Substitutions in a minibinder against a Nocardia uniformis recombinase family protein

The binder covers a mostly helical surface of this recombinase family protein, where an exposed tryptophan lies among polar and charged side chains. Nothing was assayed: all structures and effects on binding are model predictions.

Target sequence: MTRPRAVGYLRRDISGVRKDWDENQVRSLAAKFGYDLCKIFVFGSNTDQPLHRLRIAVERTHADAVVVPSVDHFAGGQIPTELQAVATIITVSPEQSLPRSTARWELKP

Starting binder, 69 residues: HVDFNSPEIIYGFMGYLLKVLYKKDGELFFKVADETTKMSEEELAELVKKYAKELPEFFEEFLEELAAN

Predicted complex (target, then binder):
């Protein structure tokens, strides 16, 4: 029985001077939650269509989860529904695991 | 002159030290990373200040990297 797979994700421009810290936290939390962390994808501010590229990366790695330092690494500072539809989303700060969703949940304003 | 309350110093140096630790001792890395994740920024600032004094060569190396970026 193999451990479920995860990928890390961060934006270099969001992490800034915290890049090494953020990568370390992603590695630590993935292991803590029992995932085999395959790769950490680091995008820059000039990365085209970062959500689309991340979805493809999740599909190609067969990842069950995406681990991020915080939701600030996503556009708009929110968990993308398209990504949560295909993977569990794990955040370091705050520490939480948001399971894969096959149905949209009603969001409060 | 170094501001140990600045996020650049706190998270930069702590991140640098954990990166070094990950390469040398993965088991200890996970223990220390878990412990530091639970710390407040103020607690981390005190820890970073302590390590800067105890590991001056590593702190100088970190400052050189910071200045280069």
């Amino acid at each position: 029985m193999t451990r479920p797979r995860a990928v890390g994700y961060l934006r270099r421009d969001i992490s800034g001077v915290r890049k090494d810290w953020d990568e370390n936290q992603v590695r630590s939390l993935a292991a803590k939650f029992g995932y085999d962390l395959c790769k950490i994808f680091v995008f820059g501010s000039n990365t085209d269509q970062p959500l689309h590229r991340l979805r493809i990366a999740v599909e190609r790695t067969h990842a069950d989860a995406v681990v991020v330092p915080s939701v600030d690494h996503f556009a708009g500072g929110q968990i993308p529904t398209e990504l949560q539809a295909v993977a569990t989303i794990i955040t370091v700060s705050p520490e939480q695991s948001l399971p894969r969703s096959t149905a949209r949940w009603e969001l409060k304003p | 002159h170094v501001d140990f309350n600045s996020p650049e110093i706190i998270y930069g140096f702590m991140g640098y030290l954990l990166k070094v630790l990950y390469k040398k001792d993965g088991e200890l890395f996970f223990k220390v990373a878990d412990e530091t994740t639970k710390m407040s920024e103020e607690e981390l600032a005190e820890l970073v200040k302590k390590y800067a004094k105890e590991l001056p060569e590593f702190f100088e190396e970190f400052l050189e990297e910071l200045a280069a970026n």

At the outset, binder Y11, M14 and L18 on helix 1, T36 on helix 2 and L44 on helix 3 surround target W21. Binder F29 and F30 lie farther along the target helix, and binder K19 and D34 form salt bridges with target D20 and K32. Each mutant is compared with the baseline, the best design so far. Substitutions always refer to the binder.

Y11W+Y16G is predicted to bind far more weakly than the starting design. Binder Y11 rests against target R18 and W21, Y16 only grazes target D20, and the mutant has no reliable pose. The larger indole may fit poorly, or glycine may loosen helix 1; the pair does not separate these explanations.

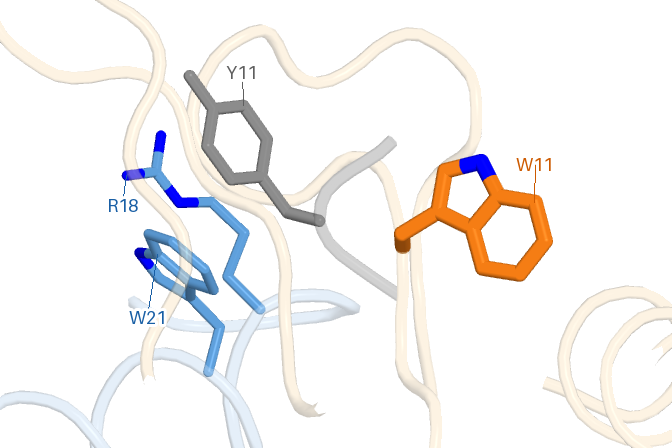
Y11W overlaid on the earlier pose near target R18 and W21, with the old side chain gray, the new one orange and target residues blue. Here and below, any dashes link polar atoms that lie close in one sampled model; the text follows the consensus of the predictions, so the two can differ.

With F30W, predicted affinity is about maintained. The tryptophan keeps the phenylalanine's contacts with target S28 and A31 and adds R27, while binder T36 loses touch with target W21. There seems to be room for a larger ring, but no net benefit, so F30 stays.

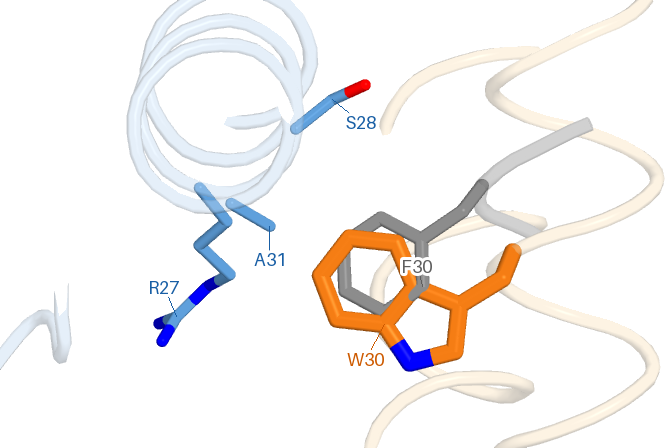
F30W with target R27, S28 and A31.

In the Y16F mutant, the modelled association is stronger, and this becomes the baseline. Either ring only brushes target D20, so the contacts do not explain the gain from removing the hydroxyl.

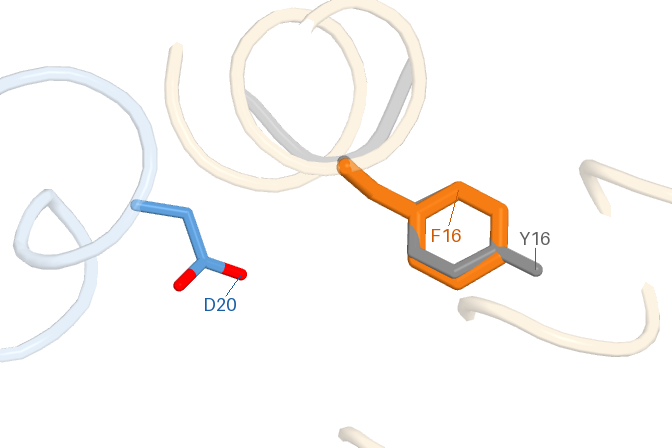
Y16F beside target D20.

Once F30K is introduced, the design becomes a weaker predicted binder. The ring on target S28 and A31 gives way to a lysine with no lasting target contact. Since tryptophan is tolerated, these small residues probably suit a broad hydrophobic cover better than a flexible, charged chain.

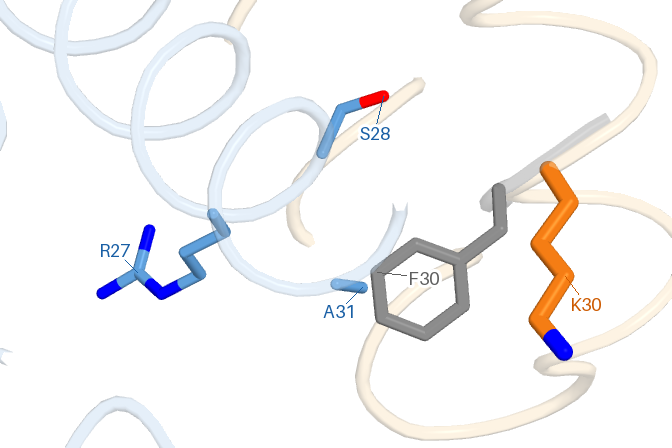
F30K with target R27, S28 and A31.

F16P is predicted to weaken binding greatly. Although binder F16 hardly reaches target D20, the mutant has no dependable pose. Proline lacks the backbone amide hydrogen a helix needs, and probably distorts helix 1 amid its contact residues.

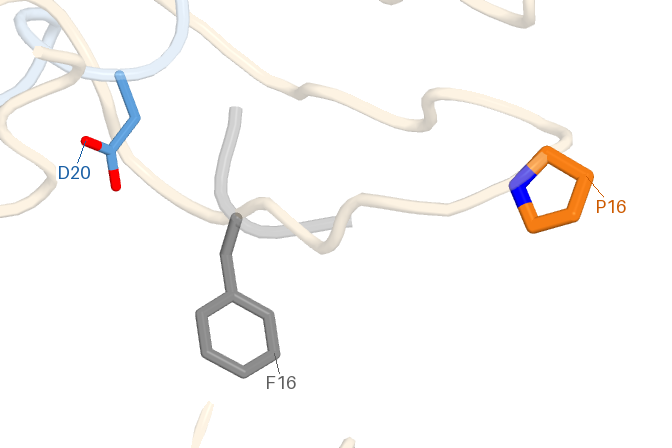
F16P overlaid on the earlier pose near target D20.

For Y11D+E41D, computed affinity falls far below the baseline, and no convincing complex forms. Binder E41 has no steady target contact to lose, whereas Y11 covers target R18 and W21. Exchanging that ring for a short carboxylate is the likelier cause, though neither substitution is tested alone.

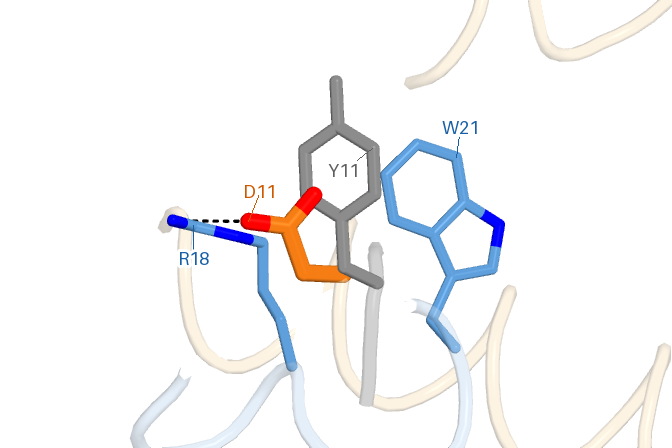
Y11D with target R18 and W21.

E8Q+F29W confers little change in predicted binding and is not kept. Glutamine touches target V17 as glutamate does. Binder W29 still lies against target R27, replaces packing on N24 with a hydrogen bond, and reaches S28, which binder F30 releases. The contacts appear to be redistributed without net gain.

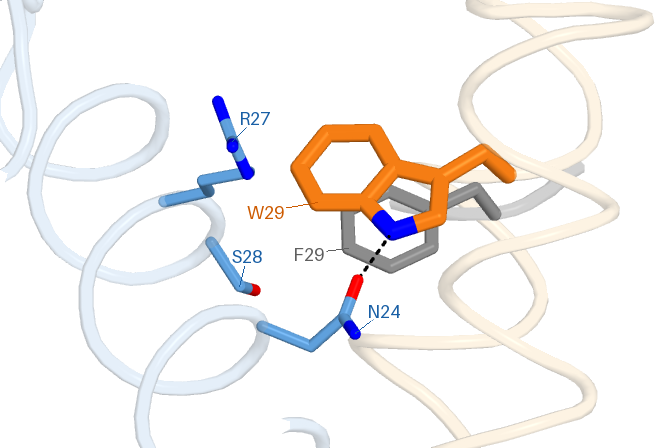
F29W with target N24, R27 and S28.

Following F29L+L55D, predicted affinity increases, and both substitutions enter the baseline. The smaller leucine keeps target N24 but loses R27, while loop position 55 has no steady target contact before or after. Binder A33 gains a backbone hydrogen bond to target Q25, binder G15 loses its own to target N24, and binder D34 comes near the like charge of target E95. These mixed changes do not show which substitution helps.

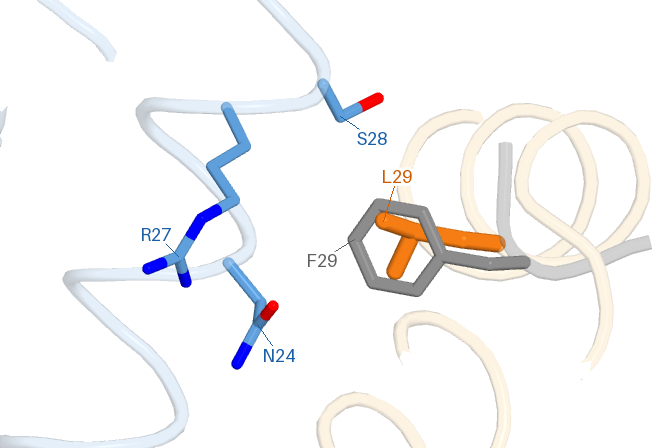
F29L with target N24, R27 and S28.

The G26S mutant is modelled to hold the target more tightly and is carried forward. Neither residue makes steady target contact. Elsewhere, binder Y11 gains target V17, G15 regains its bond to target N24, and L29 takes over target S28 from F30, while the salt bridge from binder K19 to target D20 disappears. The benefit is presumably indirect, perhaps from a less flexible helix 2.

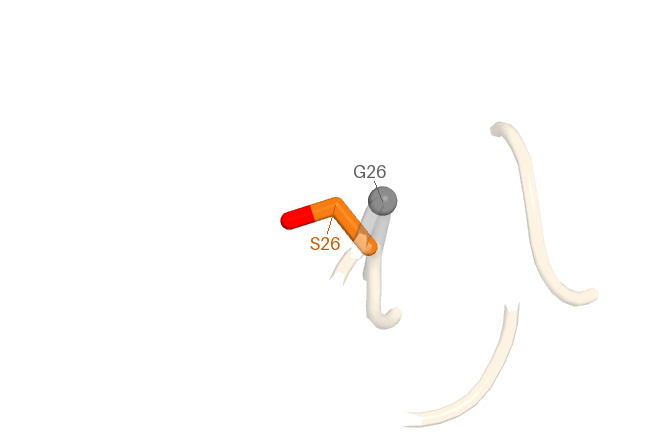
G26S with the old binder overlaid on the new pose and no target residue near enough to draw.

L18F+A33D makes the design a much weaker predicted binder. Binder L18 spans target W21, N24 and Q25, but phenylalanine misses Q25. Aspartate trades the alanine's backbone bond to target Q25 for hydrogen bonds to N24 and S28. Binder K19 recovers its salt bridge, but the contacts gained with G26S vanish. Either substitution could be disturbing a close fit, and the new polar bonds do not compensate.

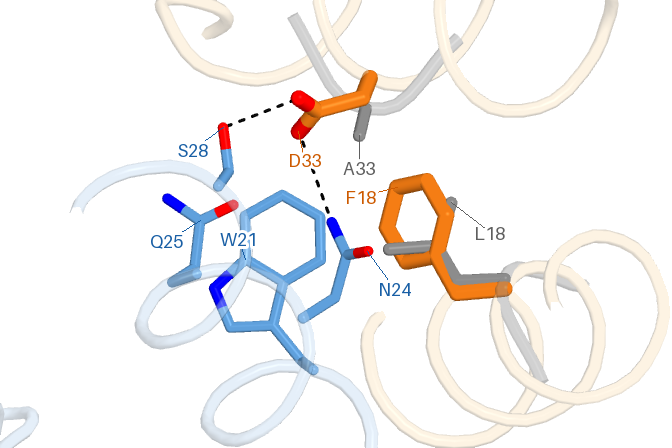
L18F+A33D with the old binder overlaid on the new pose, beside target W21, N24, Q25 and S28.

L18A alone is predicted to weaken binding sharply. Alanine reaches target N24 but neither W21 nor Q25. The binder K19 salt bridge returns and F30 shifts from target K32 to S28, while binder G15 and L29 lose their holds on target N24 and S28. The leucine probably fills space beside the target tryptophan that a methyl group leaves empty.

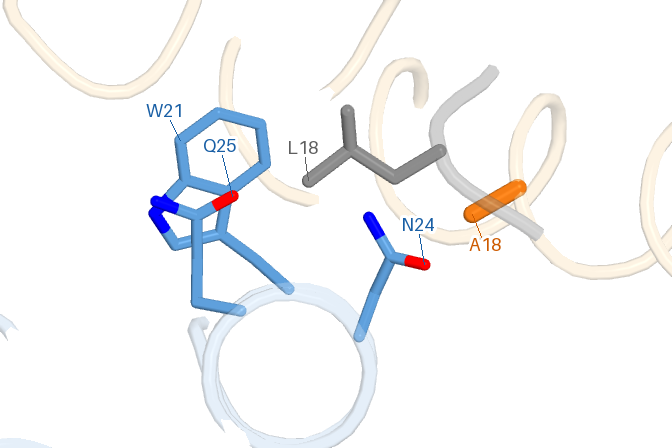
L18A with target W21, N24 and Q25.

For M14I+L18A, predicted affinity is again far below the baseline, now without a credible pose. Both original residues lie against target W21. Branched isoleucine may fit less well than flexible methionine, but L18A is already damaging by itself, so the effect of M14I is uncertain.

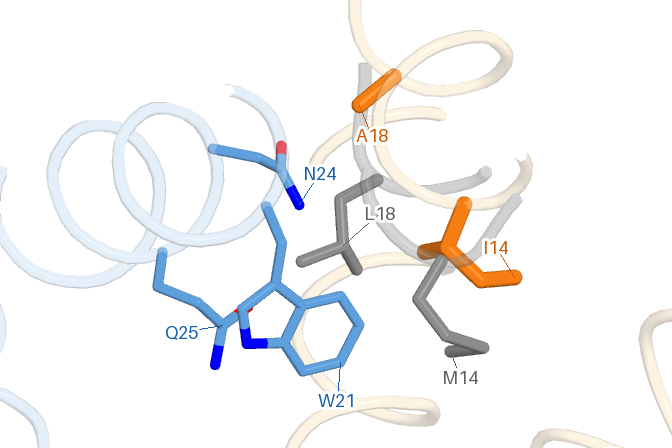
M14I+L18A with target W21, N24 and Q25.

G15Y confers greatly diminished binding in the model, with no reliable placement on the target. Binder G15 sits close enough to target N24 for a backbone hydrogen bond, so there is probably no room for a tyrosine ring.

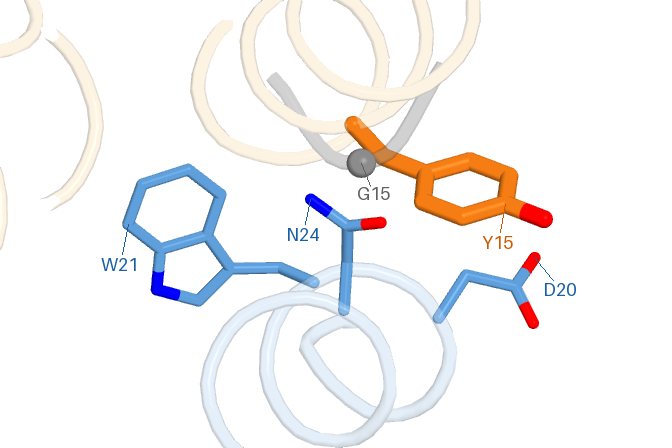
G15Y with target D20, W21 and N24.

Predicted affinity drops steeply with P7A+L29V, and the pose becomes uncertain. In the baseline, binder P7 skims target V17 and L29 rests on target S28. Valine is shorter and less suited to a helix, while proline may help start helix 1, so either substitution could be responsible.

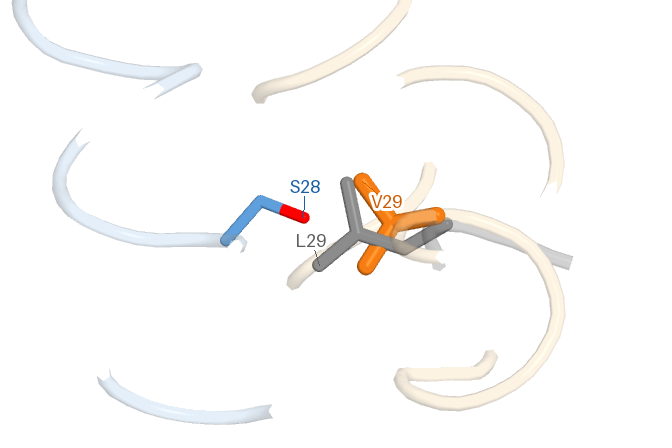
L29V overlaid on the earlier pose near target S28.

In the D34I mutant, the computed association is far weaker, and no trustworthy complex emerges. Isoleucine removes the charge near target E95 but also the salt bridge to target K32. That bridge appears to matter more than any repulsion.

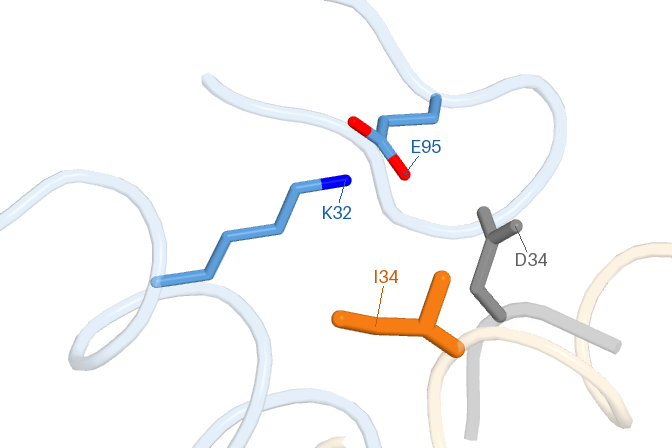
D34I with target K32 and E95.

Once L29F restores the original residue, the design becomes a much tighter predicted binder and the new baseline. The ring covers target N24 as well as S28, where leucine reaches only S28. Binder K19 regains its salt bridge and F30 returns to target S28, while binder Y11, G15 and L18 give up contacts with target V17, N24 and Q25, respectively. The broader ring seems to suit this surface. The earlier gain from F29L+L55D may therefore have come from L55D, although G26S has since changed the context.

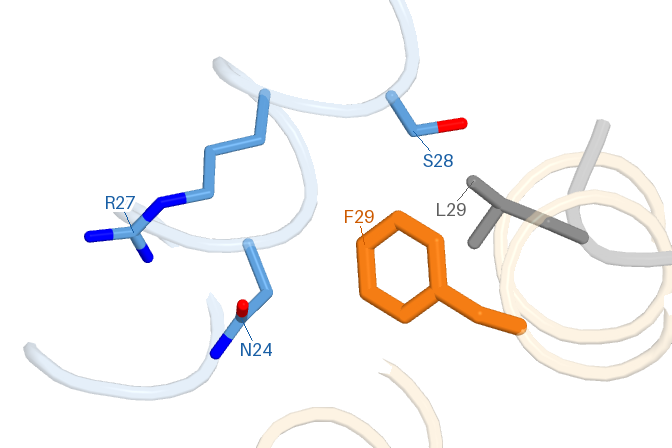
L29F with target N24, R27 and S28.

L44Q is predicted to weaken binding severely, leaving no dependable pose. Binder L44 reaches target W21 from helix 3, and a polar amide probably disrupts the hydrophobic enclosure of that ring. The leucine stays.

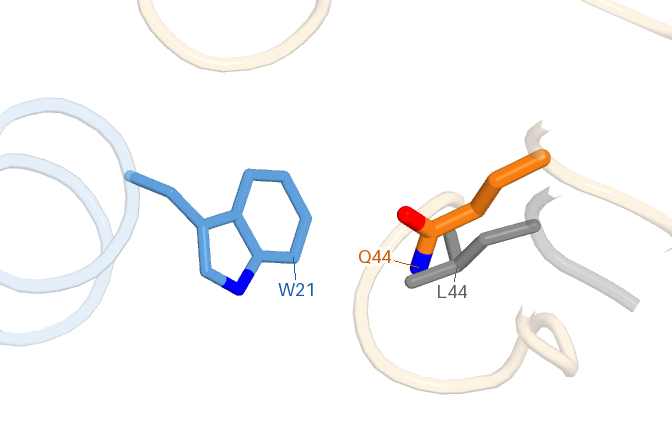
L44Q beside target W21.

The best design overall is Y16F+G26S+L55D, predicted to bind far better than the start, with a confidently modelled interface. None of its substituted residues makes a substantial target contact.

Final binder: HVDFNSPEIIYGFMGFLLKVLYKKDSELFFKVADETTKMSEEELAELVKKYAKEDPEFFEEFLEELAAN

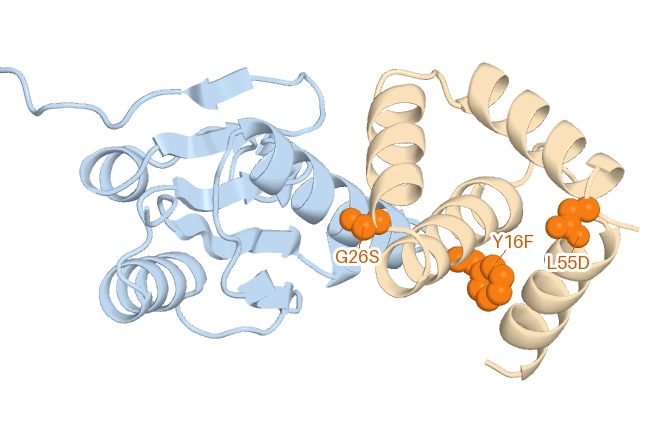
The final complex, with the target pale blue, the binder pale orange and side chains that differ from the start as orange spheres.

The predictions favor a largely hydrophobic enclosure of target W21 by binder Y11, M14, L18, T36 and L44. The evidence is clearest for leucine at 18 and 44, since Y11 and M14 are changed only in pairs and T36 not at all. They also favor aromatic rings at binder 29 and 30 over target N24, S28 and A31, with phenylalanine sufficient at both, and an acidic residue at binder 34 facing target K32. In the final model, binder K19 and E41 add salt bridges to target D20 and R18, and binder A33, T36 and T37 hydrogen bond to target Q25.

Away from the main contacts, the predictions favor keeping binder F16 and S26, and less certainly D55. They argue against bulk at binder 15, proline in the middle of helix 1, a shortened side chain at 18, lysine at 30, a polar residue at 44 and loss of the charge at 34.